A glutamine on one of the target's strands offered its backbone as a hydrogen-bonding partner, beside a patch of aromatic and aliphatic side chains. The target was a PBECR2 nuclease fold domain-containing protein from Acinetobacter, and the binder was a nanobody, numbered sequentially rather than by an antibody scheme. All structures and outcomes here were computed, and none was checked by experiment.

Target sequence: MTSAVTNQKTSTDYGLIKLKEVDIRYFNEKPELLEMGDNADEALVILSNAFGVSKITPVRVVPIFGLNLVIKIESLPHIIQKRENGRERFALFAQITLNKPYEVWQTLYDDGSYRYVYIGLFRDSKYHIAVVISIFPDGNVLWNYMNGELRSIEKFRKGILQYCTENTAKK

Starting nanobody: EVQLVESGGGLVQAGGSLRLFCAASGFTDGTLLWAWLRQAPGKRREWVALILRNKRAVYADSVKDRFTISRDNAKNTVSLQMNSLKPEDTAIYFCARNFQKVPFLWGQGTQVTVSS

Predicted complex (target, then binder):
Amino acid sequence: MTSAVTNQKTSTDYGLIKLKEVDIRYFNEKPELLEMGDNADEALVILSNAFGVSKITPVRVVPIFGLNLVIKIESLPHIIQKRENGRERFALFAQITLNKPYEVWQTLYDDGSYRYVYIGLFRDSKYHIAVVISIFPDGNVLWNYMNGELRSIEKFRKGILQYCTENTAKK
Amino acid sequence: EVQLVESGGGLVQAGGSLRLFCAASGFTDGTLLWAWLRQAPGKRREWVALILRNKRAVYADSVKDRFTISRDNAKNTVSLQMNSLKPEDTAIYFCARNFQKVPFLWGQGTQVTVSS
């Protein structure tokens, strides 16, 4: 499993405020949590249905904020591979974030690749999200997402800033 | 549609200076950040510098203290002053702006060649 390179510019280097300081008007309304699958096969069905892909329609290309996203059913299993995380439950959080992110970063990973990381913040929720899009020659592929509390999402704010709001930078 | 046009490139001896410019055509009100990237032959595109609307700038370590990014919010332009140029700065330089609702584009770029 590849991971983001730790020695790259962070939100602090850009002079950005911490996520806990972000004005609530930049938070999305939280969607429902989907049901947790009993096993990986059920989790994949839940996730595939949420993203509109199947064995019959194995690839879907959709516009999102800032780019065209490729969703491949073959890429979804690793998102739900650790069953204790139950990530399929957060598919709607990921979808909202892809269309209305708080920030977008282009982050270097230790395999030498860059990926886009979309940061999503949600009202009245302990859960927020980072959605990872891998950059390939043939497209920008939905790769992974991680739900967490605000302080856990802070670690994803690194690399090359691609989008921020007016409330992002310190005065 | 917004188009980005880079200019100011050329051939310069090591130790020399160049100033690159980027202008946006079309409506770009709401540009929150500008960036410069570069791509050397056979290498991946890398970022060089970024500047926020409040003019706070961030630089790649390889160009820090030699390059200065600046922006003119009224003219919707960004520039890159490159001093103490080295042969390893040879690349095509591209300007970029923050994501919008539409796919992000770069211009054609401007070639910078630094001879030893």

That glutamine was Gln162. In the starting design, Phe99 of the binder's CDR3 paired backbones with it and lay against the target's Phe65, Gly66, Leu67, Val104 and Tyr116. CDR1 and CDR2 covered the target's Leu161 and Tyr14, while salt bridges joined binder Arg53 to target Glu166 and binder Asp61 to target Lys9. Each design was built on the best so far, the incumbent, and compared with it.

The first substitution, V58L, lengthened a CDR2 valine that rested on the target's Lys9 and Tyr14. Predicted affinity decreased sharply, and no reliable pose emerged. The spot may suit a short, beta-branched side chain better than a longer one.

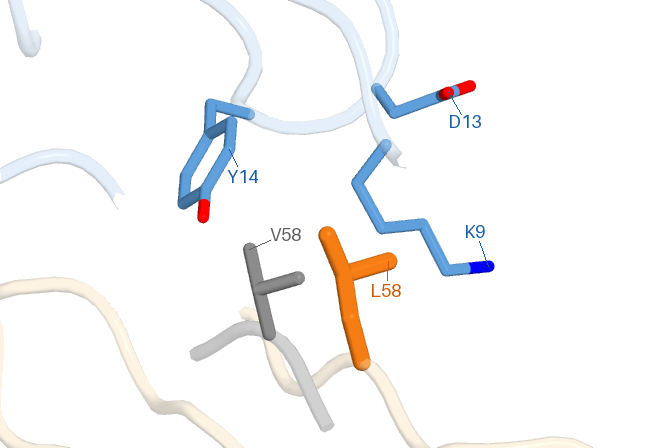
V58L near the target's Lys9, Asp13 and Tyr14, with the old side chain gray, the new one orange and target residues blue. In every panel, a dashed line is a polar contact in that particular model; the text follows the consensus of the predictions, so the two can differ.

P103A replaced a CDR3 proline that only grazed the target's Gly66, Leu67 and Asn68. It was predicted to be harmful. The alanine just reached Gly66, and binder Val102 gained contacts, but binder Leu32 left the target's Thr165 and Glu166, and binder Phe99 left Gly66. The cost may have come from these indirect changes.

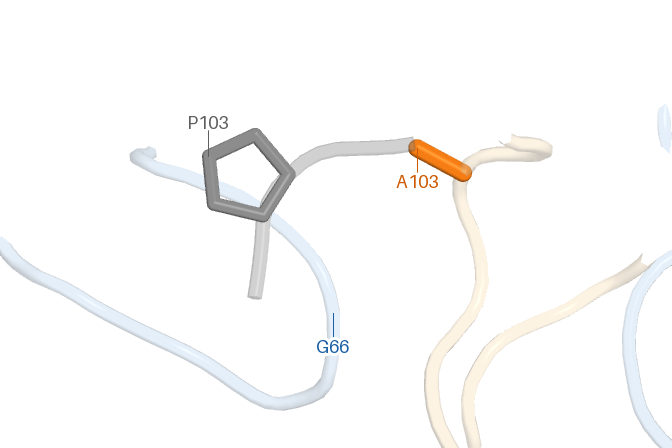
P103A beside the target's Gly66, with the old binder laid onto the new pose.

The next design combined L50F, L52A and N54H in CDR2 with V102I in CDR3. Leu50 had rested on the target's Tyr14 and Leu161, Leu52 had brushed the same area, Asn54 had hydrogen-bonded to the target's Lys170 backbone, and Val102 had skimmed Gly66. By the model, this design was far less likely to bind. Without a credible pose, no single cause could be identified, though reshaping both leucines may have spoiled the hydrophobic fit.

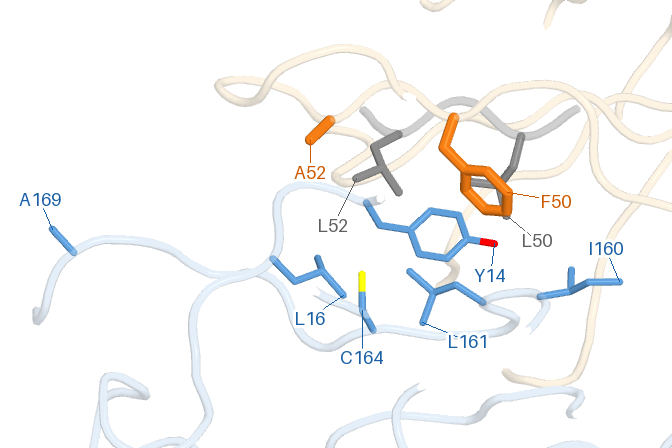
L50F and L52A near the target's Tyr14, Leu16 and Leu161.

R56D and Y59L came together in CDR2. Arg56 had hydrogen-bonded to the backbone of the target's Asp13 and Tyr14 and leaned on Tyr14 and Gly15, while Tyr59 was marginally near Lys9. The pair was expected to hurt badly, and the model found no dependable placement. Aspartate cannot donate side-chain hydrogen bonds and might be repelled by Asp13, although Y59L could also have contributed.

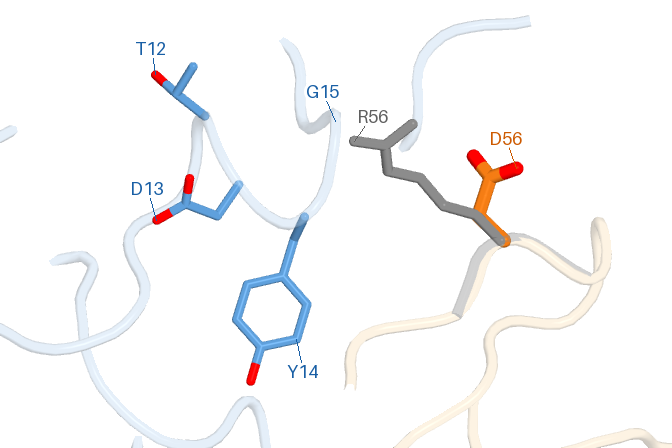
R56D near the target's Asp13, Tyr14 and Gly15, with the variant laid onto the earlier pose.

R56N changed the same arginine, alongside Q100G, V102P and F104W in CDR3. Gln100 had paired backbones with the target's Gly66, Val102 had skimmed that glycine, and Phe104 had lightly touched Gly66 and Gln162. The modelled interaction got stronger, and this design became the incumbent.

The pose shifted. Binder Asn56 kept a hydrogen bond to the target's Tyr14 backbone, and Gly100 made only faint contact. Pro102 settled against the target's Gly66 and Gln162, and Trp104 both touched and hydrogen-bonded to Gln162, using a donor that phenylalanine lacks. Binder Leu52 also closed onto the target's Tyr14 and Leu161. A reshaped CDR3 plausibly fitted better, but no one substitution could be credited.

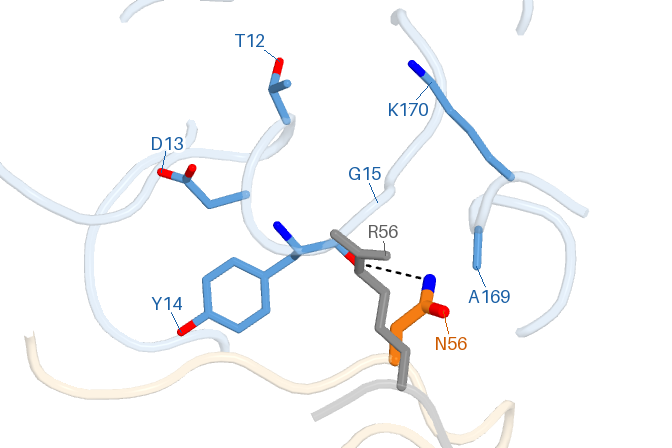
R56N near the target's Asp13, Tyr14 and Gly15.

P102S exchanged the new proline, seated on the target's Gly66 and Gln162, for a small polar residue. Predicted affinity fell steeply. The serine held no lasting contact, and neighbouring binder Lys101 came off Gly66. The proline probably supplied both a nonpolar surface and a constraint on the loop's shape.

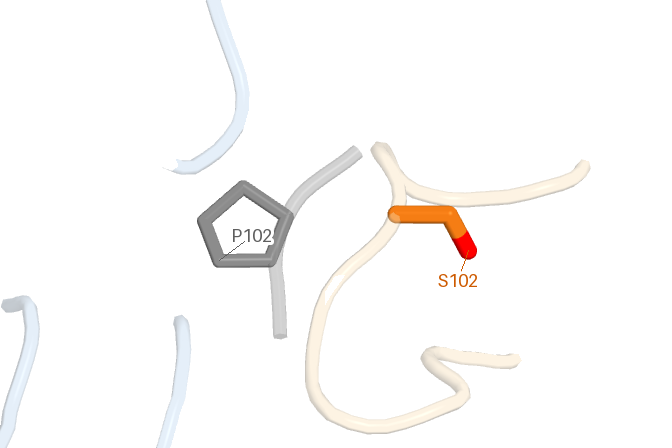
P102S, with the old binder laid onto the new pose and no target residue close enough to draw.

Another design joined L33G in CDR1 to N98T, K101Y and P103Y in CDR3. Leu33 had covered the target's Leu161 and Gln162, Asn98 had hydrogen-bonded to the Gln162 backbone, Lys101 had lain on Phe65 and Gly66, and Pro103 had grazed Gly66. The set was predicted to be very harmful and gave no trustworthy pose. Stripping the leucine, removing the amide or crowding the loop with tyrosines could each have been responsible.

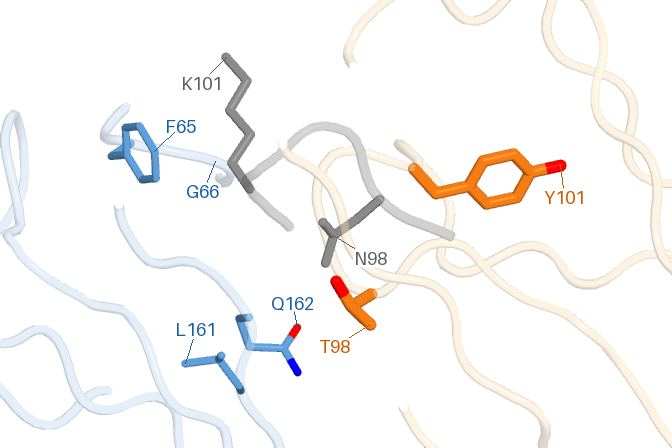
K101Y and N98T near the target's Phe65, Gly66, Leu161 and Gln162, with the variant laid onto the earlier pose.

W34M and K101G altered a CDR1 tryptophan with no consistent target contact and the lysine lying on the target's Phe65 and Gly66. This design was more likely to bind, by the model, and took over as the incumbent. Met34 stayed off the target, and Gly101 lightly touched its Phe65, Gln162 and Tyr163. Framework Trp47 gained a hydrogen bond to the target's Gln106. Glycine may have let the loop turn more comfortably, though an indirect effect of W34M remained possible.

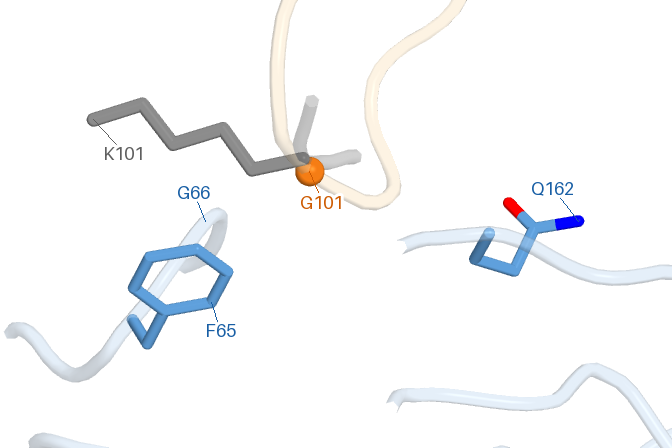
K101G near the target's Phe65, Gly66 and Gln162.

L33I, R53G, N54D and P102T spanned all three CDRs. Leu33 had covered the target's Leu161 and Gln162, Arg53 had no persistent partner in this model, Asn54 had brushed Thr168 and Ala169, and Pro102 now sat on Leu67 and Tyr116. The combination was expected to hurt greatly, and no convincing pose was found. A hydroxyl in place of the proline ring echoed P102S, but the other substitutions prevented firm attribution.

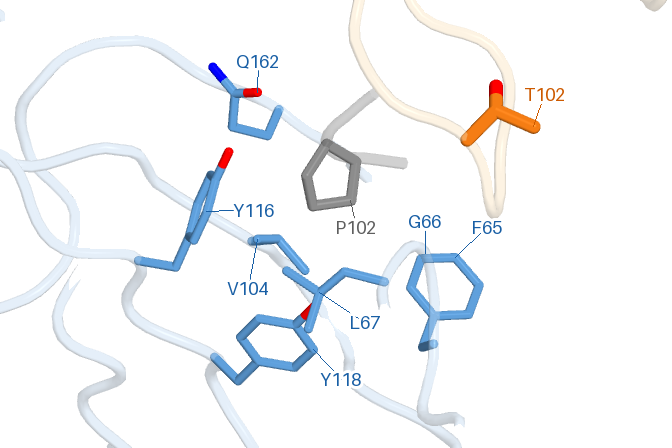
P102T near the target's Leu67, Val104 and Tyr116, with the variant laid onto the earlier pose.

G101N put a side chain on the glycine that hovered by the target's Phe65, Gln162 and Tyr163. The modelled interaction got weaker. The asparagine leaned on Phe65, and binder Val58 traded the target's Asp13 for Lys9. Meanwhile, binder Leu32 and Leu52 lost the target's Tyr163 and Leu161, respectively. A side chain here seemed to disturb the fit elsewhere.

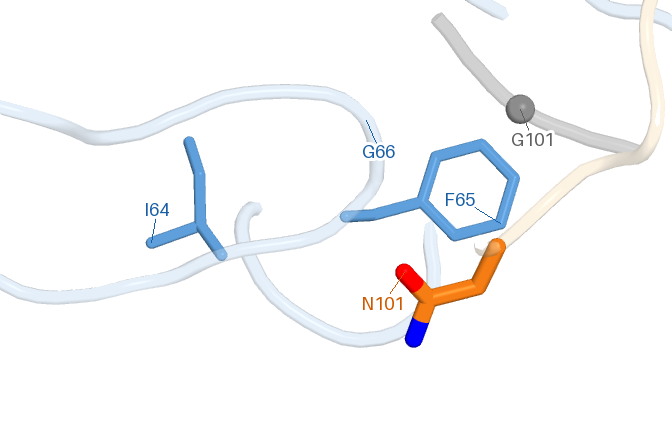
G101N near the target's Ile64, Phe65 and Gly66, with the old binder laid onto the new pose.

P103N returned to the proline at the edge of the target's Gly66. It was predicted to be helpful and was carried into the incumbent. The asparagine made fuller contact with Gly66, although binder Leu32 lost the target's Tyr163. Since alanine had fared poorly in an earlier version of the loop, the benefit may have come from the amide's reach rather than simply from removing proline.

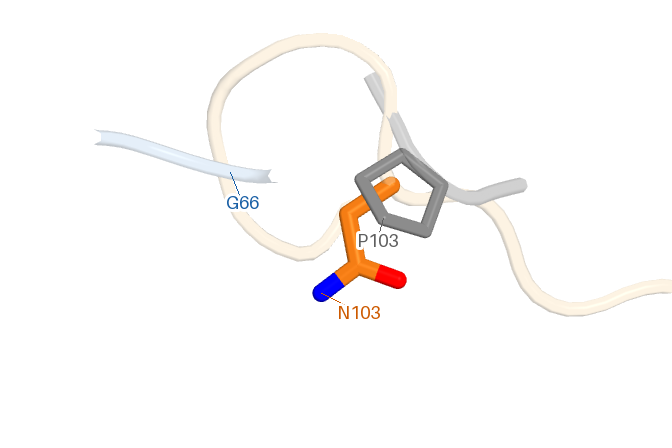
P103N beside the target's Gly66.

K55A trimmed a CDR2 lysine that scarcely reached the target's Lys171. It was predicted to be harmless but offered no gain, so the incumbent stayed. The alanine made no regular contact, suggesting that this position contributed little.

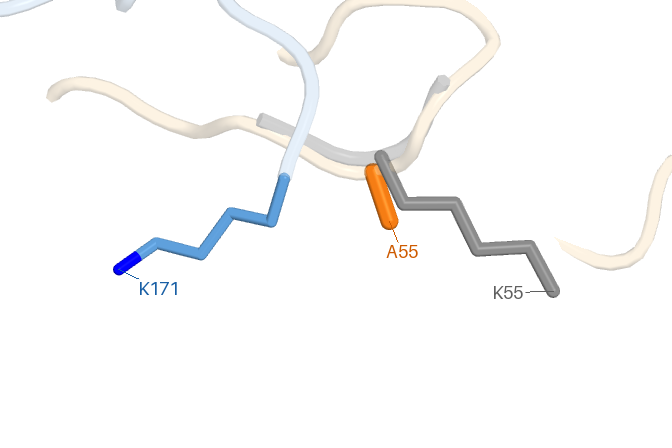
K55A near the target's Lys171.

The following design carried L33W, L52I, G101K and P102F. Leu33 had covered the target's Leu161 and Gln162, and Leu52 had skirted Tyr14 and Leu161. In the incumbent, Gly101 now paired backbones with the target's Gln162, and Pro102 sat among Gly66, Leu67, Val104 and Tyr116. Predicted affinity decreased by a wide margin.

Binder Trp33, Ile52 and Phe102 all gained packing, the phenylalanine reaching the target's Phe65, Tyr118 and Gln162. However, the pose moved, and Lys101 lay on Phe65 without its backbone pairing. Binder Arg53 lost its salt bridge to the target's Glu166, and binder Asn56 its bond to Tyr14. The added bulk apparently bought contact at the expense of polar anchors.

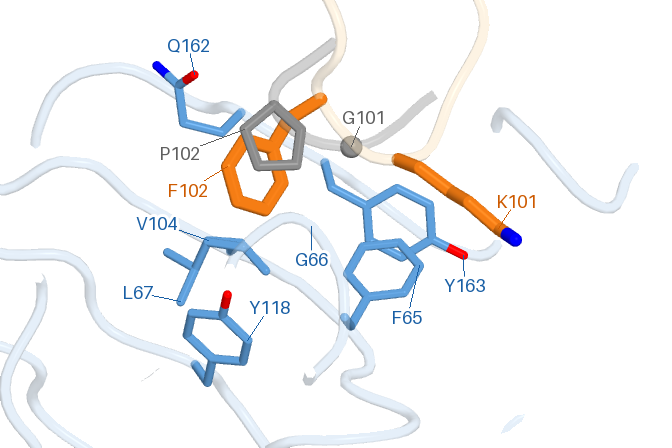
P102F and G101K near the target's Phe65, Leu67, Tyr118 and Gln162, with the old binder laid onto the new pose.

K55E and Y59E in CDR2 accompanied G101N and N103T in CDR3. Lys55 had been barely within reach of the target's Lys171, the Tyr59 backbone had bonded to Lys9, Gly101 had paired with Gln162, and Asn103 had rested on Gly66. The modelled interaction got much weaker. Neither glutamate formed a salt bridge, and the bonds from binder positions 59 and 101 disappeared. Thr103 did hydrogen-bond to the target's Gly66 backbone, but Pro102 traded Leu67 for Phe65. G101N, already unfavorable alone, probably explained part of the loss.

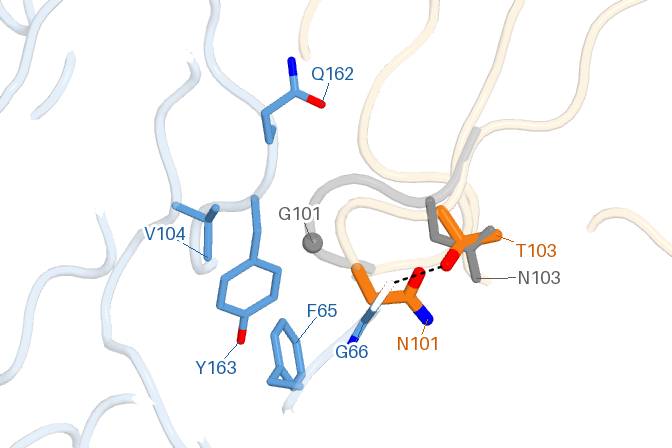
G101N and N103T near the target's Phe65, Gly66 and Gln162.

P102L placed a larger aliphatic residue where the proline met the target's Gly66, Leu67, Val104 and Tyr116. It was expected to hurt. The leucine kept those partners and added Tyr118 and Gln162, yet binder Gly101 lost its backbone pairing with Gln162. Proline's advantage therefore seemed to lie partly in positioning its neighbour.

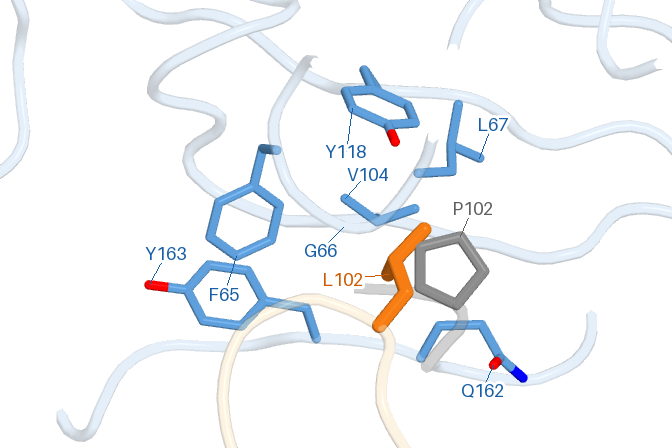
P102L near the target's Leu67, Val104, Tyr118 and Gln162.

P102L then appeared with L52I, K55G and G100Q. Besides the proline's contacts, the old residues had made only glancing ones: Leu52 around the target's Tyr14 and Leu161, Lys55 at Lys171, and Gly100 around Phe65 and Gln162. By the model, the design was less likely to bind. Leu102 again spread across the patch, while Ile52 stayed peripheral and Gly55 and Gln100 found no stable partner. Binder Asn56 gained a bond to the target's Gly15 backbone, but Gly101 and Trp47 lost theirs to the target's Gln162 and Gln106. The resemblance to P102L alone suggested a shared cause.

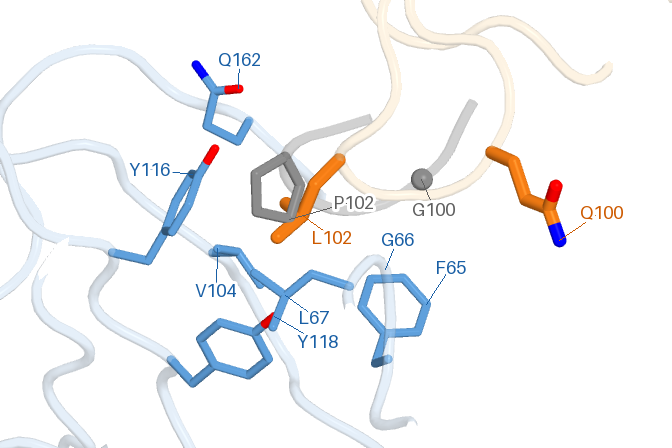
P102L and G100Q near the target's Gly66, Leu67, Tyr116 and Gln162.

The best design overall carried W34M, R56N, Q100G, K101G, V102P, P103N and F104W. Its modelled interface was confident, and it was predicted to bind far better than the start.

Final nanobody: EVQLVESGGGLVQAGGSLRLFCAASGFTDGTLLMAWLRQAPGKRREWVALILRNKNAVYADSVKDRFTISRDNAKNTVSLQMNSLKPEDTAIYFCARNFGGPNWLWGQGTQVTVSS

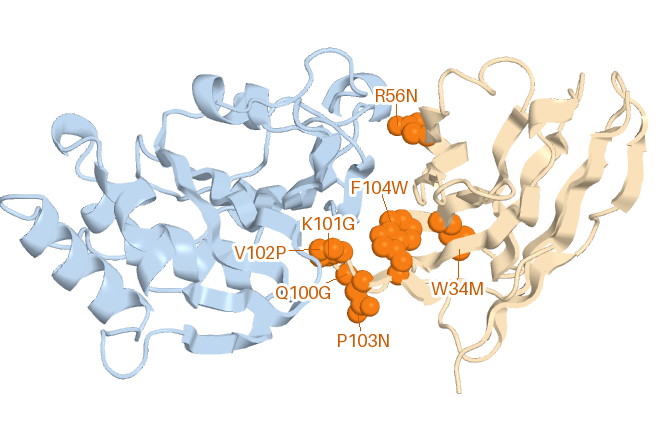
The final complex, with the target pale blue, the binder pale orange and side chains that differ from the start as orange spheres.

The predictions favored a binder organized around the target's Gln162, engaged by an amide at binder position 98, a glycine backbone at 101 and a tryptophan at 104. They favored proline at binder position 102, against the target's Leu67, Val104 and Tyr116, and asparagine at 103 beside Gly66. Around the target's Tyr14 and Leu161, the best design kept compact aliphatic residues at binder positions 33, 50 and 58, though only valine 58 was tested alone. Binder Asn56 bonded to the target's Tyr14 backbone and Trp47 to Gln106, while binder Arg53 and Asp61 complemented the target's Glu166 and Lys9. Binder position 55 tolerated alanine.

The predictions disfavored leucine at binder position 58, a side chain at 101, alanine at 103, and either small polar or bulkier residues at 102. Above all, they argued against adding hydrophobic contact at the cost of the backbone pairing with the target's Gln162.